Q: The target is a DUF3052 domain-containing protein from Actinomycetota.

Target sequence: MPDEPDAPSENAAGEKPADNPLHKKLGMRPGASGLVIAPPADDDNPLLPLPESFSVLAGFEDLGSAEGPFDYIHVFARDRGELAELFSQLRDKLAPSGSLWISWIKMSADRRSGGIGGDINENIIRRIALTNAMVDVKIAALDRTWSALKVVRRKH

Starting minibinder sequence: SIEEEIRFLEERIEGLIGYLIPLINELIIAVESGDPIDAYWTAEEIDDVLEYLNKTIRQYRIAKALAQ

The two are predicted to dock like this:
Amino acid sequence: MPDEPDAPSENAAGEKPADNPLHKKLGMRPGASGLVIAPPADDDNPLLPLPESFSVLAGFEDLGSAEGPFDYIHVFARDRGELAELFSQLRDKLAPSGSLWISWIKMSADRRSGGIGGDINENIIRRIALTNAMVDVKIAALDRTWSALKVVRRKH
Amino acid sequence: SIEEEIRFLEERIEGLIGYLIPLINELIIAVESGDPIDAYWTAEEIDDVLEYLNKTIRQYRIAKALAQ
Repeated sequence: MPDEPDAPSENAAGEKPADNPLHKKLGMRPGASGLVIAPPADDDNPLLPLPESFSVLAGFEDLGSAEGPFDYIHVFARDRGELAELFSQLRDKLAPSGSLWISWIKMSADRRSGGIGGDINENIIRRIALTNAMVDVKIAALDRTWSALKVVRRKH
Repeated sequence: SIEEEIRFLEERIEGLIGYLIPLINELIIAVESGDPIDAYWTAEEIDDVLEYLNKTIRQYRIAKALAQ
């Protein structure tokens, strides 16, 4: 008999947290240590509201000072060279069972916006991940603009 | 090439199995320790991994058939 998991309780102030079903699909657990890098502006950010235990970097310049390990890292990637250069650092900041999600702008959204998307797609991310001893384990659409690929450390 | 895709799919299948085995062990631990929240999240992750594995195996069967 499947049991419904416990829903998040109301906080002490009686305020109900927003229930974002995408968080369950992405594994964004309350209380987990999370890092979100280079998200779109708040009005366009499909991950909001973030769990309180998650932090945000507007770009990659502060990645070196972000202390890990993180249970969850989510990167909004727009440039394959930048992602490739930083990927091992992202991997190394993951907790042993941590997940790295890489989001990219869908081809269909790129065409609708006049080609303003980056030079990155699912195949590029898969190849960079394999080069860094990581394997993709899940794919998700975040909204009409962004898709995401979950990668984890390969184990033998 | 189709051969390159087959190799990629084989590597993904191997990686998914390698990820799944520790999840099963985590689930056993969660149940033994009486942690129903951790057990739920771990079981949901196992289900997601199995779904992706099934999709990957379907892609693999198609790729093998095209290569024949």

A: All structures and outcomes here are computed predictions, with no binding measurements behind them.

Q: What does F8V+R12E+Y40R+Y52D do to the binder?

A: It is predicted to be strongly deleterious, with no reliable pose. In the starting binder, Phe8 rests on the target's Arg126 and Leu130, Arg12 pairs with its Asp136, Tyr40 hydrogen-bonds to its Lys24, and Tyr52 covers its strand from Asp136 to Ile139. The mutant removes these aromatic rings and could put two acids near Asp136, though no single substitution can be blamed. The starting binder remains the working design.

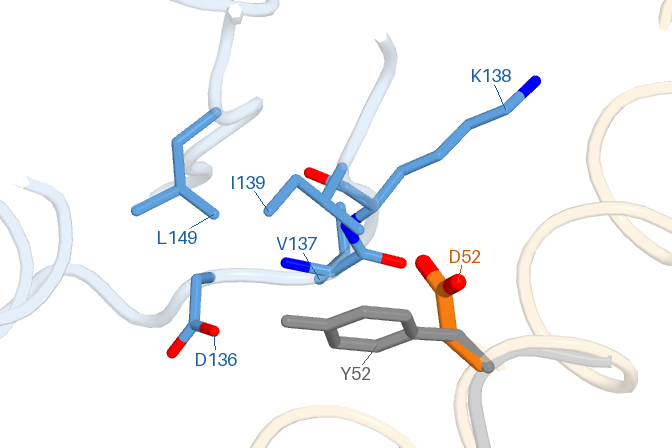
Y52D overlaid on the earlier pose by target Asp136 to Ile139, with the old side chain gray, the new one orange and target residues blue. Throughout, dashed lines are the polar contacts of just the one model drawn; only those that persist from model to model count as bonds in the text.

Q: And Y19N alone?

A: The substitution is predicted to be deleterious. Tyr19, in the binder's first helix, lies against the target's strand residues Val137 and Val152. Asparagine is shorter and more polar, probably a poor cover for these valines, and the mutant cannot be placed with confidence.

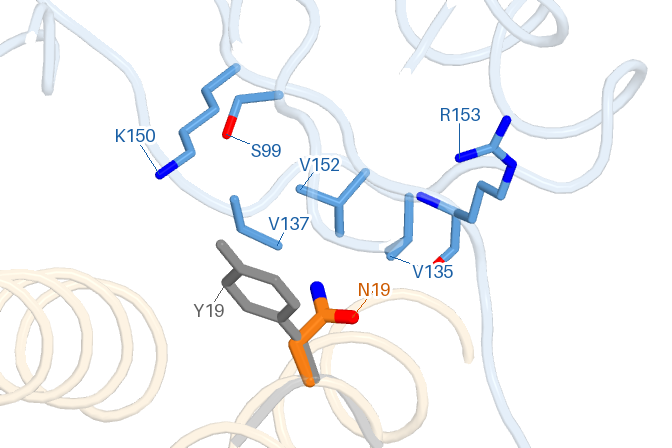
Y19N overlaid on the earlier pose, with target Val137, Lys150 and Val152.

Q: How does F8E+Y19T+V31I+A43L fare?

A: This mutant is predicted to be deleterious, and its pose is uncertain. The binder's Val31 and Ala43 have no steady target contact to lose. The likelier cost is replacing the rings of Phe8 and Tyr19 with polar groups beside the target's Leu130, Val137 and Val152.

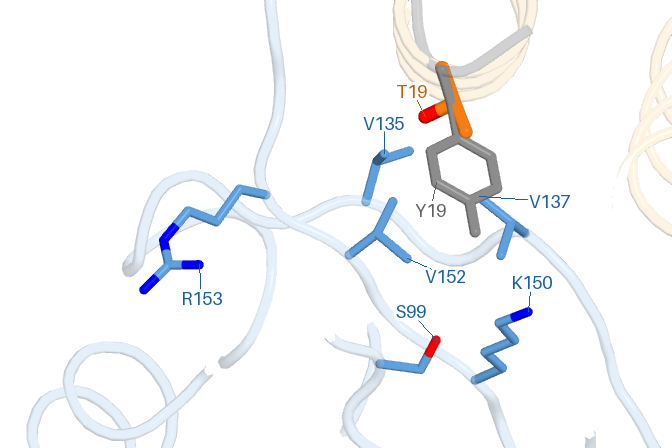
Y19T overlaid on the earlier pose, with target Val135, Val137 and Val152.

Q: What about E5D+L16S+Y19L+E45R?

A: Together they are predicted to be deleterious, leaving no dependable pose. The binder's Leu16 and Tyr19 both contact the target's Val137, and both shrink. Binder Glu5, paired with target Arg126, is shortened, while binder Glu45 turns positive opposite its target partner Lys150. These effects cannot be separated.

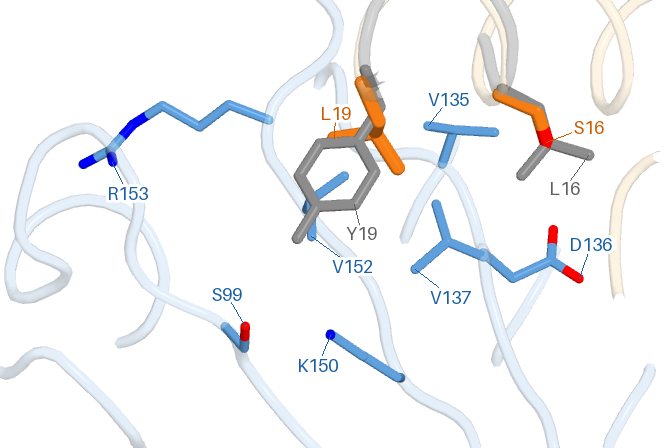
Y19L and L16S overlaid on the earlier pose, with target Asp136, Val137 and Val152.

Q: What happens with E11V+G15F+L16S+Y19K?

A: The set is predicted to be deleterious. The binder's Glu11 and Gly15 only graze the target around Val135, whereas its Leu16 and Tyr19 make real nonpolar contact. A lysine at position 19 would bring charge to the target's valines, though without a trustworthy pose that explanation is tentative.

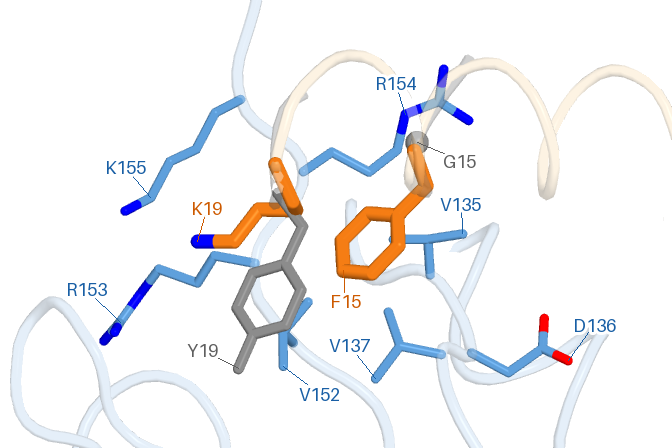
Y19K and G15F overlaid on the earlier pose, with target Val135, Val137 and Val152.

Q: And E11W+R12E+Y19W+P22R?

A: This combination, too, is predicted to be deleterious and yields no clear pose. Binder position 19 stays aromatic, but grows bulkier. Glu12 might repel the target's Asp136, and Arg22 adds positive charge where the binder's proline brushes target Lys155. Tryptophan itself therefore cannot be judged.

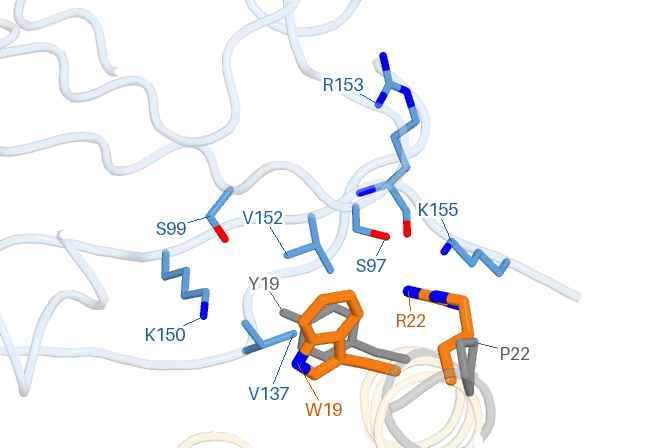
Y19W and P22R overlaid on the earlier pose, with target Val137, Val152 and Lys155.

Q: What does G15F do by itself?

A: It is predicted to be neutral. Where the binder's glycine hardly reaches target Val135, phenylalanine lies against Val135, Val152 and Arg154, and binder Tyr52 gains a hydrogen bond to target Arg126. However, the binder's Glu5 and Glu14 lose their salt bridges to target Arg126 and Arg154, respectively. Gains and losses may cancel, and the substitution is not kept.

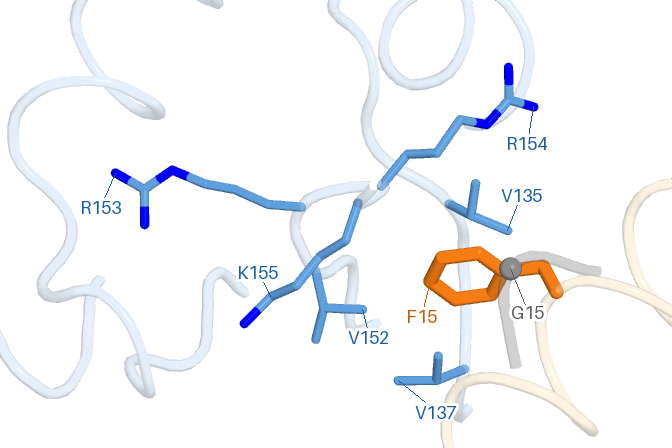
G15F with target Val135, Val152 and Arg154.

Q: What about Y19T alone?

A: On its own, it is predicted to be deleterious, with no settled pose. Threonine retains a hydroxyl and offers a methyl group, but probably cannot reach across the target's Val137 and Val152 as the tyrosine ring does.

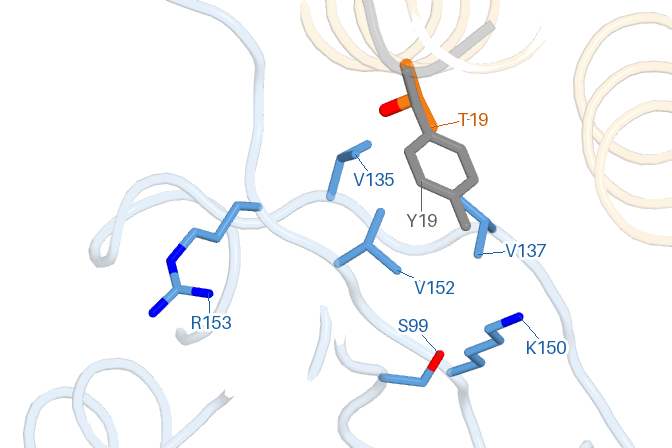
Y19T with target Val137, Lys150 and Val152.

Q: And Y19S?

A: Serine here is also predicted to be deleterious. It offers even less nonpolar surface to the target's valines, and the pose is again unresolved. A hydroxyl on a short side chain appears to be no replacement for the binder's Tyr19.

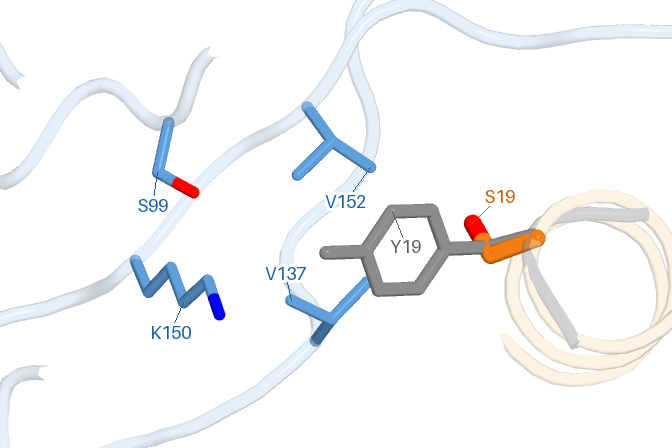
Y19S overlaid on the earlier pose, with target Val137 and Val152.

Q: How does F8W compare with the working design?

A: The change is predicted to be neutral and is not carried forward. The binder's Phe8 sits on the target's helical Arg126 and Leu130, whereas tryptophan only skims Arg127. Target Arg126 trades its salt bridge with binder Glu5 for a hydrogen bond with binder Tyr52. The phenylalanine's exact fit thus seems dispensable, at least with another ring in its place.

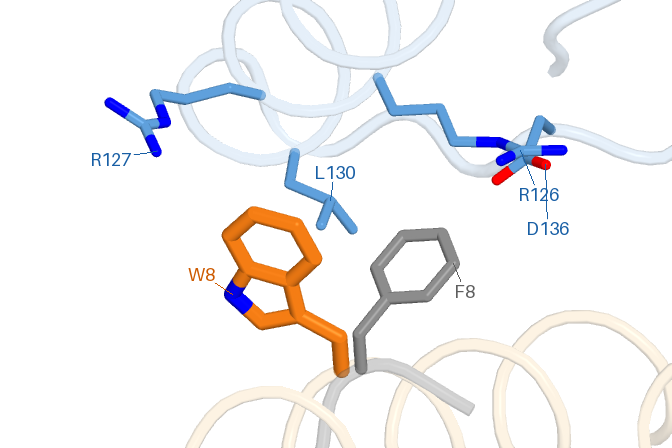
F8W with target Arg126, Arg127 and Leu130.

Q: What comes of L16E+Y19E+E45K+D48T?

A: The mutant is predicted to be deleterious and has no convincing pose. It puts acids where the binder's Leu16 and Tyr19 meet target Val137. In the second helix, it also removes Glu45 and Asp48, which pair with the target's Lys150 and Lys138. Both nonpolar fit and charge matching probably suffer.

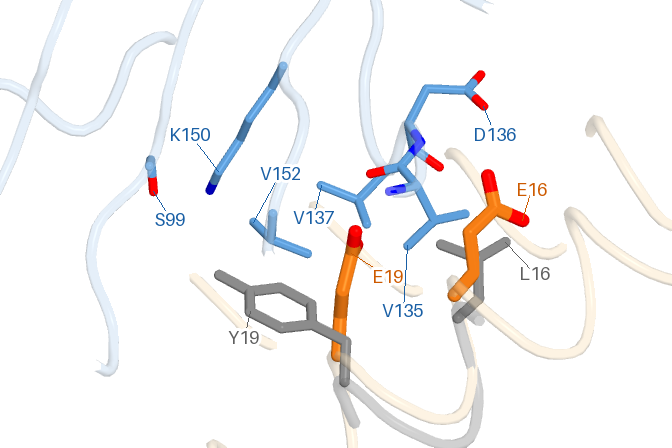
Y19E and L16E overlaid on the earlier pose, with target Val137, Lys150 and Val152.

Q: And G15I+D38Y+W41E+D48W?

A: These are predicted to be strongly deleterious, with no credible placement on the target. The binder's Trp41 lies against target Lys24 and Arg29, while its Asp38 and Asp48 form salt bridges with target Arg29 and Lys138. Losing that ring and those acids may unseat the second helix, although Ile15 could also contribute.

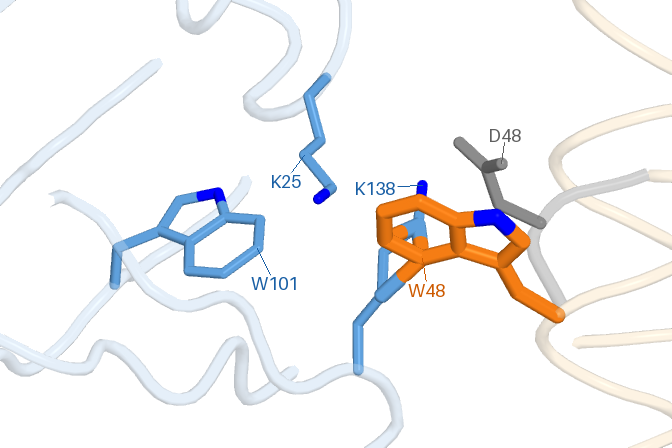
D48W with target Lys25, Trp101 and Lys138.

Q: What about F8E+P22K+L23Y+E45G?

A: The result is predicted to be deleterious, and the pose is in doubt. The binder gives up Phe8 beside target Leu130 and Glu45 opposite target Lys150, and glycine may weaken its second helix. Its Pro22 and Leu23 have little or no target contact, but their replacements cannot be cleared of blame.

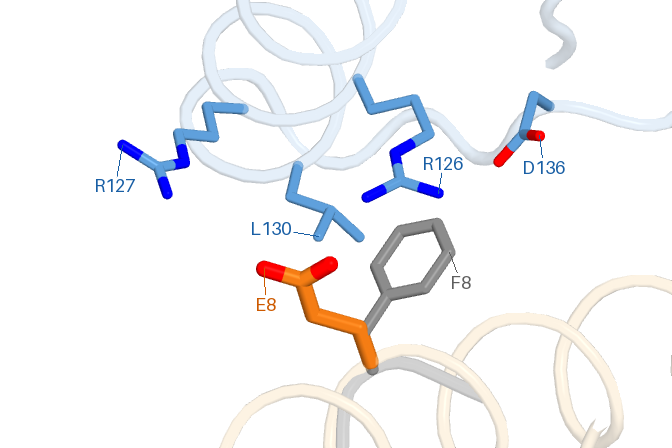
F8E overlaid on the earlier pose, with target Arg126, Arg127 and Leu130.

Q: What does L16S do alone?

A: It is predicted to be strongly beneficial, and this mutant becomes the working design. The binder's Leu16 presses on target Val137, while serine only lightly touches Asp136 and Val137, and the salt bridge from binder Glu5 to target Arg126 disappears. These contacts do not explain the gain. Perhaps a smaller residue lets the helix settle better against the strand. The earlier mutants containing Ser16 also lack Tyr19, which may mask its benefit.

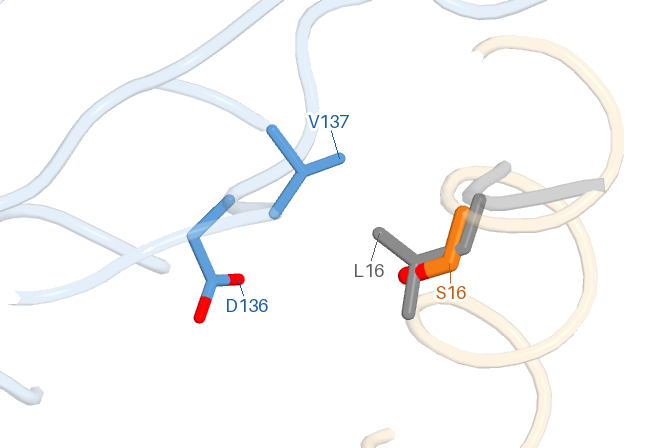
L16S with target Asp136 and Val137.

Q: What does E11K+R12L+G18E+E45I do on that background?

A: Overall it is predicted to be neutral, so the working design keeps only L16S. The pose shifts. The binder's Lys11 and Leu12 lie against target Leu130, and Leu12 also against Arg126. Binder Glu18 takes over the salt bridge to target Arg154 from Glu11 and leans on target Lys155. Meanwhile, binder position 12 loses its pairing with target Asp136, and position 45 its pairings with target Lys138 and Lys150. Those salt bridges seem replaceable when other contacts form.

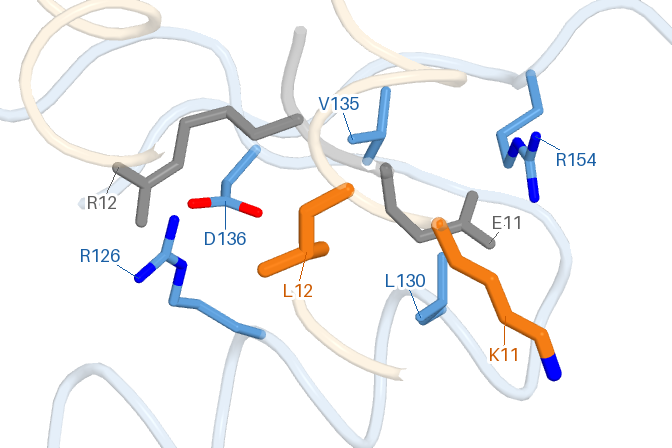
R12L and E11K with target Arg126, Leu130, Asp136 and Arg154.

Q: How about E11Q+P22Y+I28R+Y52H?

A: This set is predicted to be strongly beneficial, and all four substitutions join Ser16 in the working design. Where the binder's Pro22 has no steady contact, tyrosine hydrogen-bonds to target Ser97 and rests on Lys155, both loop residues. A ring can suit the long nonpolar stem of a lysine. Binder Gln11 exchanges the salt bridge to target Arg154 for contact with Leu130.

The binder's His52 preserves the tyrosine's hydrogen bond to target Asp136 and its coverage of the strand through Ile139, while binder Arg28 makes no lasting contact. Binder Tyr19 gains target Lys155 but loses Val137 and a hydrogen bond to Lys150. Tyr22 is a plausible contributor, but no mutant isolates it.

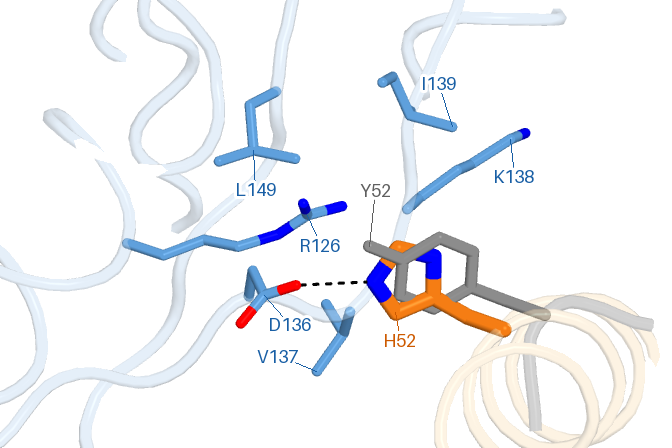
Y52H with target Asp136, Val137, Lys138 and Ile139.

Q: And Y19T in this working design?

A: Here it is predicted to be strongly deleterious, so the tyrosine stays. The binder's Tyr19 now lies against target Val152 and Lys155, and with threonine no reliable pose emerges. Even with Tyr22 nearby, the interface appears to need the larger side chain.

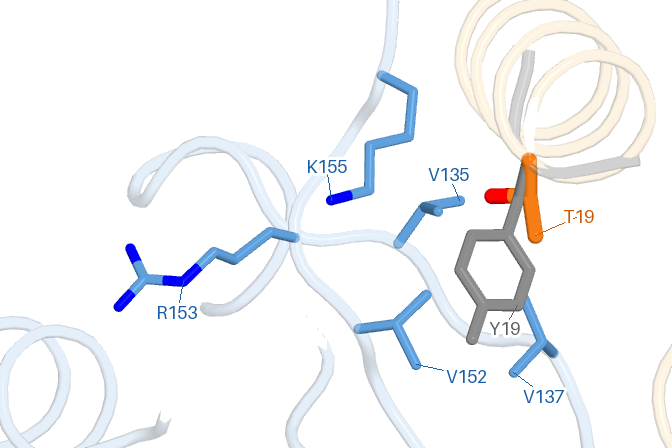
Y19T overlaid on the earlier pose, with target Val137, Val152 and Lys155.

Q: Which design is best overall?

A: The one carrying E11Q+L16S+P22Y+I28R+Y52H is predicted to be far better than the start, with a confidently modelled interface.

Final sequence: SIEEEIRFLEQRIEGSIGYLIYLINELRIAVESGDPIDAYWTAEEIDDVLEHLNKTIRQYRIAKALAQ

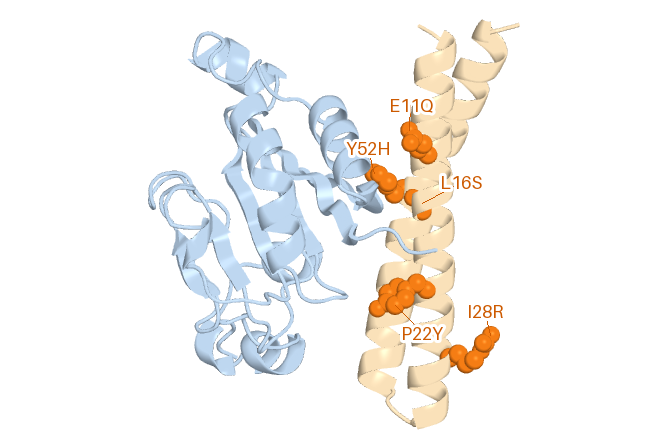
The whole final complex, with the target pale blue, the binder pale orange and side chains that differ from the start as orange spheres.

Q: What does this target want from a binder?

A: The predictions most clearly favor tyrosine at binder position 19, over target Val152, and serine rather than leucine at 16, beside target Val137. In the best design, the first helix also sets Phe8, Gln11 and Arg12 against target Leu130, pairs Arg12 with target Asp136, and reaches target Ser97 and Lys155 through Tyr22. The support for Gln11, Tyr22, Arg28 and His52 applies only to the group.

From the second helix, the favored arrangement has Trp41 against target Lys24 and Arg29, acids at 45 and 48 facing target Lys150 and Lys138, and Val49 on target Val137. Position 52 carries a ring that can hydrogen-bond to target Asp136 while covering the strand.

The predictions argue against small polar residues at binder position 19 and against stripping several rings or charge pairs at once without replacement contacts. Extra bulk at 8 or 15 brings no predicted gain, and some salt bridges can be traded, so a design with more contacts is not necessarily favored.